# Reshaping a minibinder for a bacterial peptidase A2 domain

The target, a bacterial peptidase A2 domain-containing protein or one domain of it: MPIRFPYLPLFGTSGETFLAPLLPLELCLATANPVSTHGLLDSGATVNVMPYSLGIRLGADWKTQSPSVRLTGNLAAHDARALIVEAHIAAMEPVPLIFAWSESDDVPLLLGQVNFFQQFDVSFHGARLQFELDHARP

The starting design, a 94-residue minibinder: IEERIFYIGNRAVVLIILDLSEDPERAVRELRRHLRRRFPGFTFDVELRDGVVRARARSDSGLYRVRTFQLESDDGNPTIIFEFRRLDGRRVRF

This is the structural model for those sequences.
């Protein structure tokens, strides 16, 4: 059964506002308290990307986190490291999400091809400002 | 070869950090041997073509679904990631 979500406001750096497919989710590492946040669904992103401060809030340690991973485009200016977290989305069973944890906070939390869209089917109903989420079939 | 493993319910995520800088062919042979020893009951297909490593895995028994991801590092060495999901819903332990 797919789960429906409304688009939510995303605020630009110049004060502009868009309605965007922001997915509410709870992320956790085993050693720290869970963090409730929103991830921007971006099928054009090759990997999931996590801003620096969010990894710190989850209890990750930048100095010891490995391996380093390569980002592309505007994000390539900053180092990133692989971080695996447990994700809780609505009433779905928890899933592992693999993030490129960026040394920068100039990036939103992005949900991309590796590995979000490989685990979930998403239907974007942009004219209705809604999207639907379901587990991807094998 | 450096391995990290994370367990989440009926899933395990294994990161393999591979170093291709000196001898990519030997690194791939060592990876194949490591995977066979470490994860009996699975078949791994690891290929090296034109300097690019590609890996796939499957469960011999069909008890698991295995998905493979790769990440590149700044030095061009891949991190190969296997997600093992146990289909009977029970916890994974290796």
């Amino acid at each position: 059964m797919p789960i429906r979500f409304p688009y939510l406001p995303l605020f630009g750096t110049s004060g502009e506002t868009f309605l965007a497919p922001l997915l509410p989710l709870e992320l956790c590492l085993a050693t720290a308290n869970p963090v409730s946040t929103h991830g921007l669904l971006d099928s054009g992103a090759t990997v999931n990307v996590m801003p620096y401060s969010l990894g710190i809030r989850l209890g990750a340690d930048w100095k010891t986190q490995s391996p380093s991973v390569r980002l592309t485009g505007n994000l390539a200016a900053h180092d990133a490291r692989a971080l695996i977290v447990e994700a809780h989305i609505a009433a779905m069973e928890p899933v592992p999400l693999i993030f490129a944890w960026s040394e920068s906070d100039d990036v939103p939390l992005l949900l991309g091809q590796v590995n979000f869209f490989q685990q979930f089917d998403v239907s974007f109903h942009g004219a209705r400002l809604q999207f639907e989420l379901d587990h991807a079939r094998p | 070869i450096e391995e990290r493993i994370f367990y989440i319910g009926n899933r395990a995520v294994v990161l393999i950090i591979l170093d291709l800088s000196e001898d990519p062919e030997r690194a791939v042979r060592e990876l194949r041997r490591h995977l066979r020893r470490r994860f009996p009951g699975f078949t791994f297909d690891v290929e090296l073509r034109d300097g690019v490593v590609r890996a796939r895995a499957r469960s011999d028994s069909g008890l698991y679904r295995v998905r493979t991801f790769q990440l590149e590092s700044d030095d061009g060495n891949p991190t190969i990631i296997f997600e093992f999901r146990r289909l009977d819903g029970r916890r994974v332990r290796f």

The binder lays its β-strands across a largely hydrophobic patch of the target, including P67, V69, I84, P96 and I98. Polar target residues border it, among them S66, R70, E86, Q118 and Q119.

Every structure and binding outcome here is computed, and none has been measured experimentally. Each round modifies the current lead, the best design so far.

## Round 1: I to L at position 80

Does it matter if the binder's I80, which has no stable target contact, becomes leucine? The variant ranks about the same and is not kept. Leucine makes no lasting contact either, which probably explains the tie.

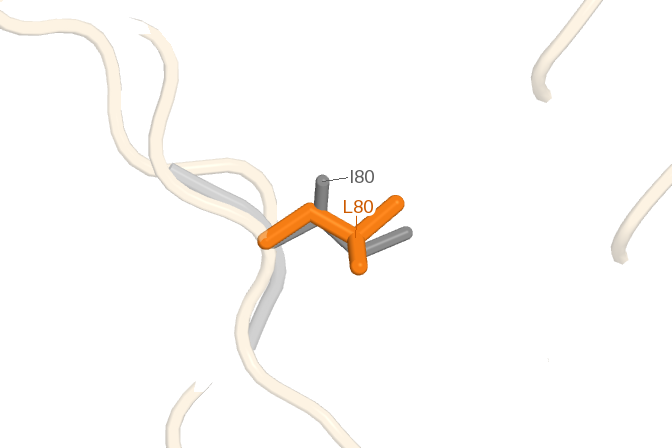
I to L at position 80, with the old side chain gray and the new orange; target residues, blue in close-ups, are too distant to appear. Here and below, any dashes link polar atoms that lie close in one sampled model; the description keeps to bonds found in a majority of the models.

## Round 2: R to K at position 11, F to L at 69, E to R at 72

The binder's R11 touches target V95, P96 and Q119, F69 sits against I98, V114, N115 and Q118, and E72 pairs backbones with R70. What if they become lysine, leucine and arginine?

The trio underperforms in silico and cannot be placed reliably on the target. Losing the ring may cost packing, but the three effects are inseparable here.

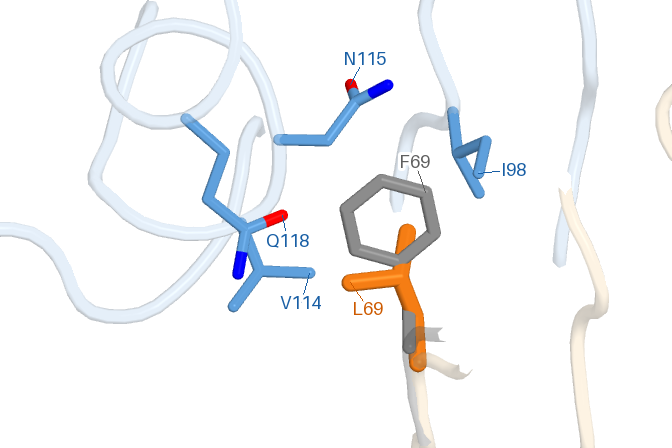
F to L at position 69, beside target I98, V114, N115 and Q118.

## Round 3: I to M at position 81

How does methionine fare where the binder's I81 rests on target I98? Computed binding goes down, and no clear binding mode emerges. Both residues are hydrophobic, so isoleucine's branched, strand-friendly shape may be what counts.

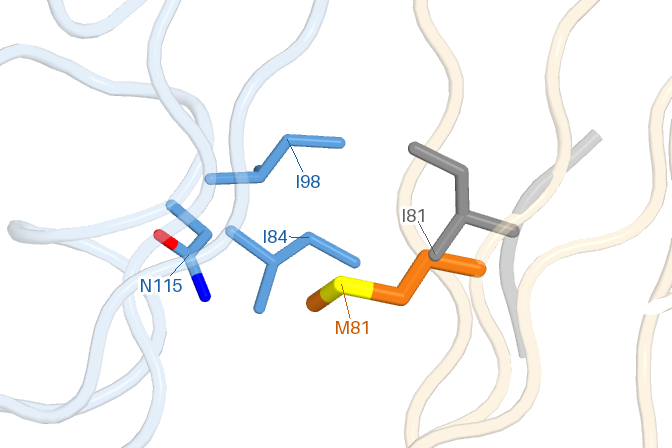
I to M at position 81, near target I84, I98 and N115.

## Round 4: E to D at position 2, S to M at 73, I to V at 81

The binder's E2 grazes target S66, S73 skims S68 through R70, and I81 meets I98. What do aspartate, methionine and valine do in their places?

This design ranks lower, with its placement uncertain. Valine may fall short of target I98, though either companion substitution could be responsible.

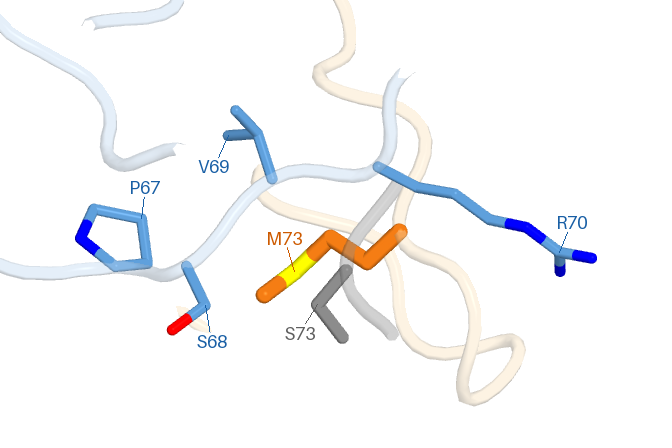
S to M at position 73, overlaid on the lead's pose beside target P67 through R70.

## Round 5: T to Y at position 79

The binder's T79 leans on target P67, so how does tyrosine compare? The modelled interface deteriorates, leaving no dependable pose. Aromatic rings often stack well on proline, but this one may be too bulky for the space.

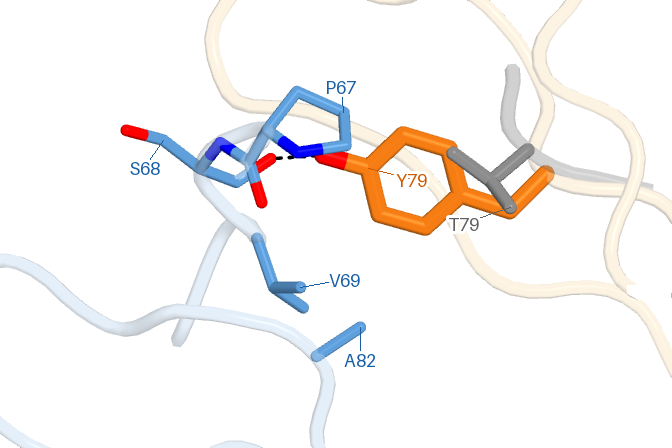
T to Y at position 79, with target P67, S68, V69 and A82.

## Round 6: I to V at position 17

What if the binder's I17, also against target P67, is trimmed to valine? Predicted binding holds steady, and the lead stays. Valine still reaches P67, so the extra carbon seems dispensable, although binder R67 loses its hydrogen bond to the target's Q118 backbone.

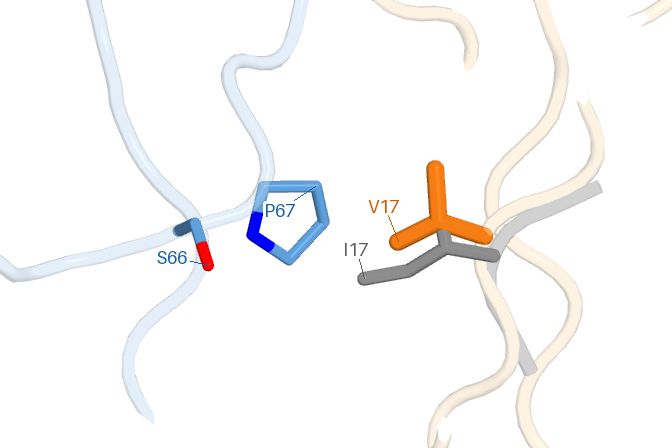
I to V at position 17, next to target S66 and P67.

## Round 7: E to K at position 72

The binder's E72 shares a backbone hydrogen bond with target R70. What does reversing its charge with lysine do? The ranking hardly moves, and glutamate remains. K72 only brushes R70, suggesting that this design depends little on that contact.

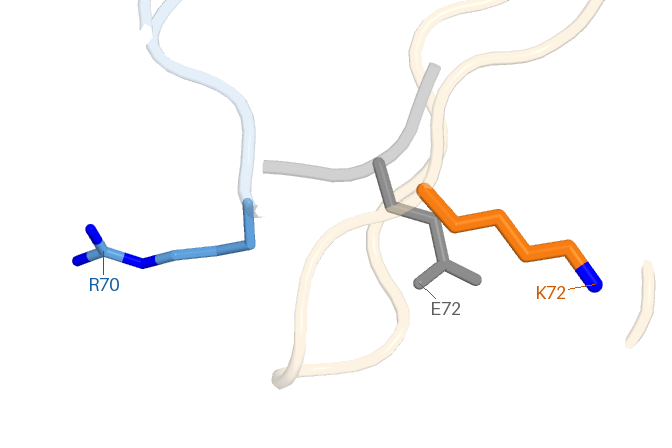
E to K at position 72, beside target R70.

## Round 8: F to V at position 69

How does valine serve in place of the binder's F69, which nestles among target I98, V114, N115 and Q118? The substitution is expected to reduce affinity. The complex becomes poorly defined, plausibly because valine cannot span the surface the ring covers.

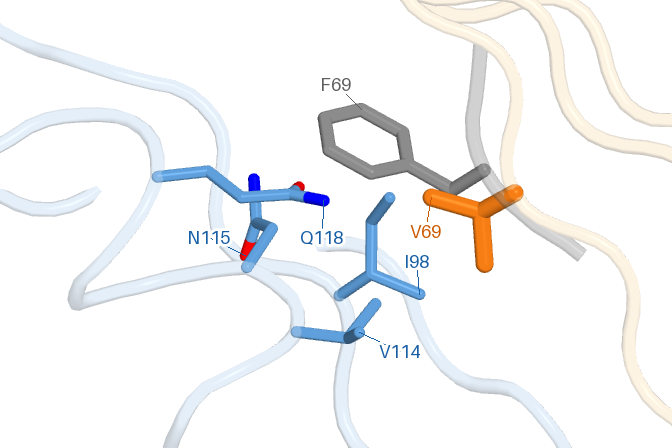
F to V at position 69, among target I98, V114, N115 and Q118.

## Round 9: F to Y at position 69

And what about tyrosine for that same F69, against the same target residues? It outperforms the start by a wide margin in silico and becomes the current lead.

Y69 preserves the ring's packing and adds a hydrogen bond to target Q119. The likely advantage is a hydroxyl that finds a polar partner at the edge of a hydrophobic patch. Elsewhere, binder E83 also bonds to Q119 and D74 engages target S68, while binder V13 slips off I84.

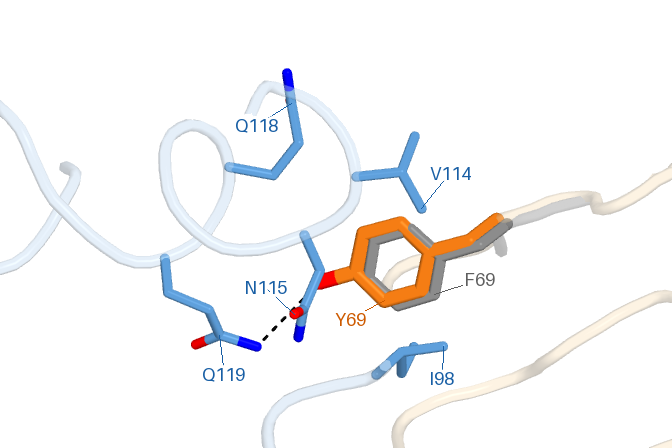
F to Y at position 69, with target I98, V114, N115, Q118 and Q119.

## Round 10: R to N at position 4, I to A at 8, E to F at 83

The binder's R4 hydrogen-bonds to target S66, I8 lies against E86 and P96, and E83 touches P96 and bonds to Q119. What happens with asparagine, alanine and phenylalanine?

Computed binding drops sharply, with no convincing arrangement of the pair. Each substitution could remove an interaction, so none takes the blame alone.

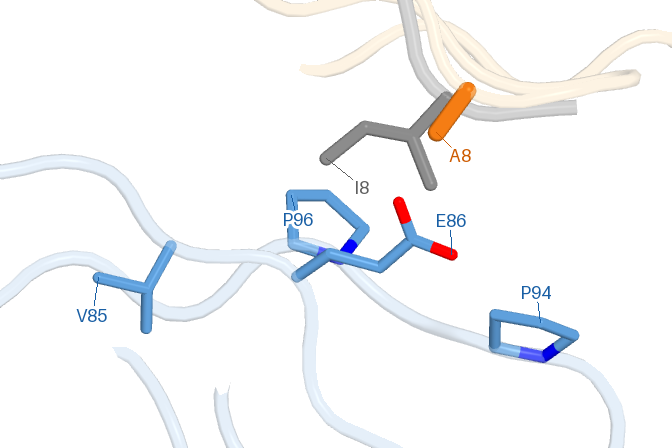
I to A at position 8, overlaid on the lead's pose near target V85, E86, P94 and P96.

## Round 11: L to P at position 71

What does proline do at the binder's L71, a strand residue touching target V69? The variant ranks far lower, and its docking is unresolved. Proline lacks a backbone NH and probably distorts the strand just where binder E72 pairs with target R70.

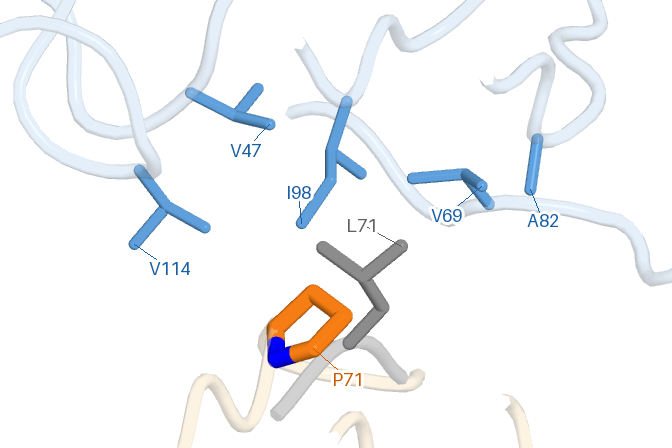
L to P at position 71, overlaid on the lead's pose near target V47, V69 and I98.

## Round 12: R to H at position 85

The binder's R85 has no consistent target contact. Does histidine change anything? The modelled interface improves, making this the current lead.

H85 only grazes target E93, while binder N10 gains a hydrogen bond to it. The benefit may be indirect, with the shorter side chain letting N10 approach.

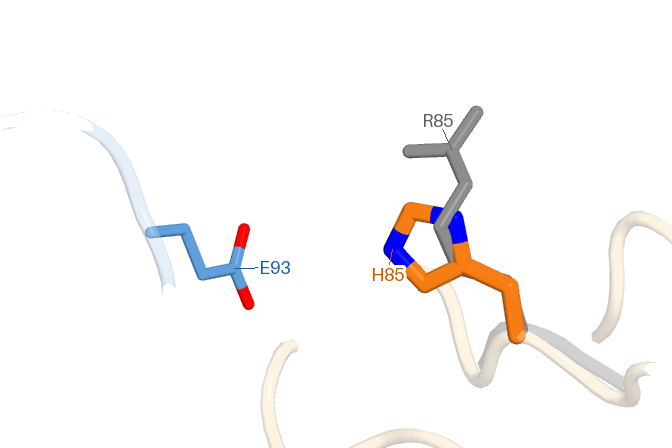
R to H at position 85, near target E93.

## Round 13: I to N at position 8

How does asparagine compare with the binder's I8, which covers target E86 and P96? It underperforms badly in silico.

N8 hydrogen-bonds to E86 but leaves P96, as does binder E83. The polar bond, even with new packing elsewhere, apparently cannot repay the lost cover over that proline.

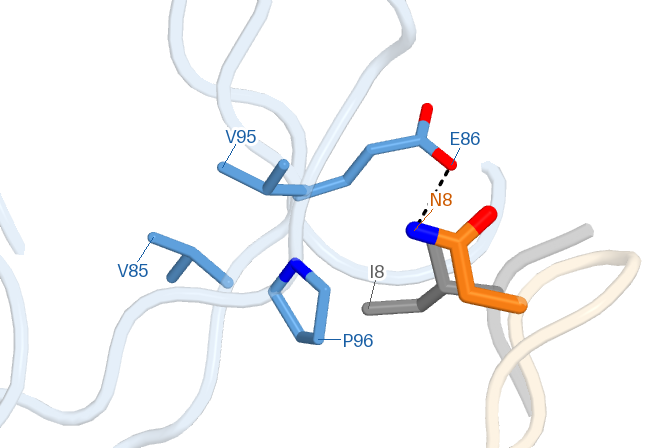
I to N at position 8, with target V85, E86, V95 and P96.

## Round 14: R to K at position 67, Y to Q at 69, T to M at 79

The binder's R67 bonds to the target's Q118 backbone, Y69 reaches from I98 to Q119, and T79 touches P67. What comes of lysine, glutamine and methionine?

Predicted binding falls steeply. K67 keeps its bond and M79 adds target V69, but Q69 gives up I98, N115 and Q119. The missing ring is the likeliest cause given round 8, though other contacts shift too, including loss of binder N10's bond to E93.

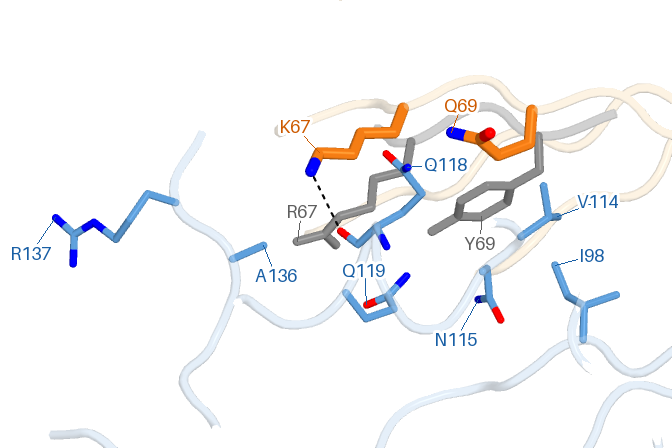
Y to Q at position 69 and R to K at 67, near target I98, V114, Q118 and Q119.

## Round 15: D to P at position 74

The binder's loop residue D74 makes backbone hydrogen bonds with target S68 and R70 and sits near the like-charged target D79. How does proline fare?

It ranks level with the lead and is set aside. P74 retains the S68 packing and R70 bond, and relief from charge repulsion perhaps offsets the lost S68 bond.

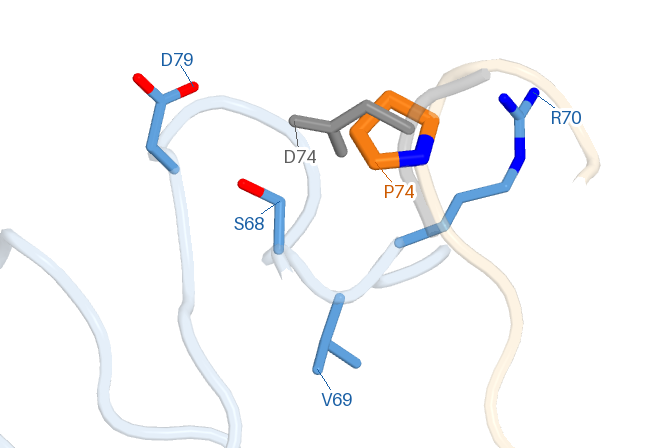
D to P at position 74, with target S68, V69, R70 and D79.

## Round 16: E to V at position 72

In the current lead, E72 adds packing and a salt bridge to its backbone bond with target R70. What if it becomes valine?

Computed binding is essentially unchanged, so the lead stands. Only the backbone bond survives, implying, as with lysine, that this side chain contributes little.

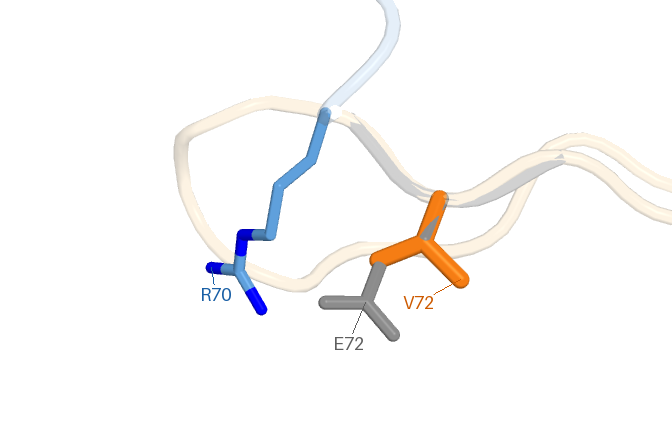
E to V at position 72, beside target R70.

## Round 17: F to E at position 6, I to F at 8, D to P at 74

The binder's F6 rests on target I84, I8 on E86 and P96, and D74 against S68 and R70. How do glutamate, phenylalanine and proline perform together?

The combination ranks higher, and all three pass into the current lead. E6 still touches I84, F8 spans I84, E86 and P96, and P74 behaves as before. Binder V13 regains I84, while E83 leaves P96. Broader coverage by F8 is a plausible reason, since proline alone is neutral, but no variant isolates it.

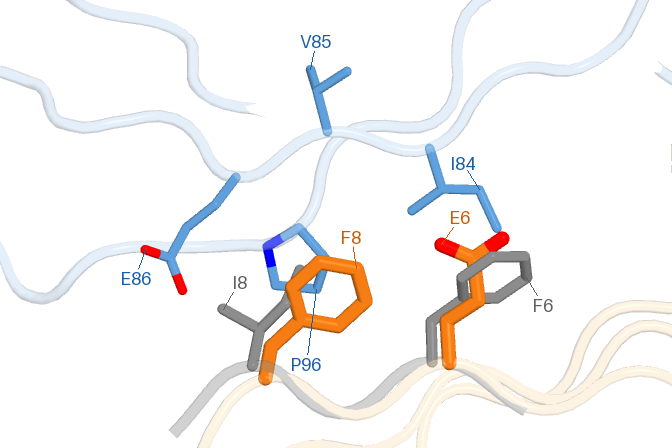
I to F at position 8 and F to E at 6, with target I84, V85, E86 and P96.

## Round 18: F to R at position 8

What if arginine replaces the binder's F8 over target I84, E86 and P96? The modelled interface deteriorates severely.

R8 bonds to the I84 backbone but loses the ring's packing and forms no salt bridge with E86. Binder R11 also loses its bond to Q119. As with asparagine, a hydrogen bond seems a poor exchange for hydrophobic contact here.

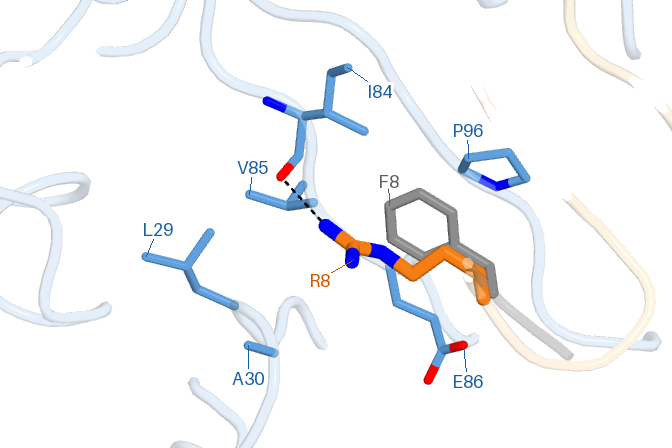
F to R at position 8, near target I84, V85, E86 and P96.

## Round 19: A to R at position 55, P to R at 74, T to I at 79

The binder's A55 has no regular target partner, P74 contacts target S68 and R70, and T79 meets P67. What do two arginines and an isoleucine bring?

The result is a tie in silico, and none is kept. R74 pairs backbones with S68 and forms a salt bridge to target D79, I79 holds P67, and R55 stays unengaged. Binder L71 gains target V47 as F8 loses E86, so the changes may cancel.

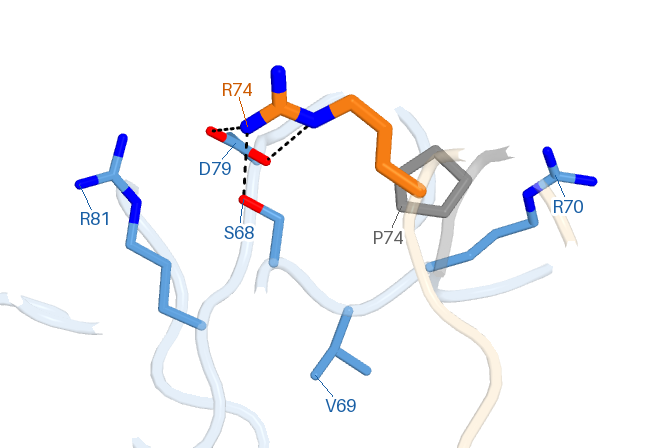
P to R at position 74, with target S68, R70, D79 and R81.

## The top-ranked design

The best design overall comes from round 17: IEERIEYFGNRAVVLIILDLSEDPERAVRELRRHLRRRFPGFTFDVELRDGVVRARARSDSGLYRVRTYQLESPDGNPTIIFEFHRLDGRRVRF

It ranks far above the start in predicted binding and carries F to E at position 6, I to F at 8, F to Y at 69, D to P at 74 and R to H at 85.

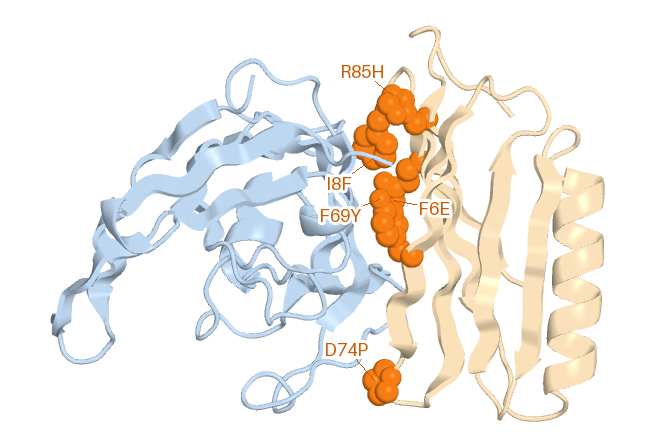
The final complex, with the target pale blue, the binder pale orange and side chains differing from the start as orange spheres.

## What this target wants from a binder

The predictions favor aromatic anchors at binder positions 69 and 8. Tyrosine at 69 covers target I98, V114, N115 and Q118 while bonding to Q119. Position 8 needs a sizeable hydrophobic residue over target P96, with phenylalanine also reaching I84.

Around these, the best model keeps isoleucine at 81 against target I98, leucine at 71 against V69, and compact residues at 17 and 79 against P67. At the rim, binder R4 bonds to S66, R11 and E83 to Q119, and N10 to E93, a bond that appears with the favored histidine at 85. Positions 72, 74 and 80 tolerate the substitutions tried.

The predictions disfavor losing the ring at 69, polar residues at 8, proline at 71, tyrosine at 79 and methionine at 81. Added hydrogen bonds appear to help only when the anchors' hydrophobic packing stays intact.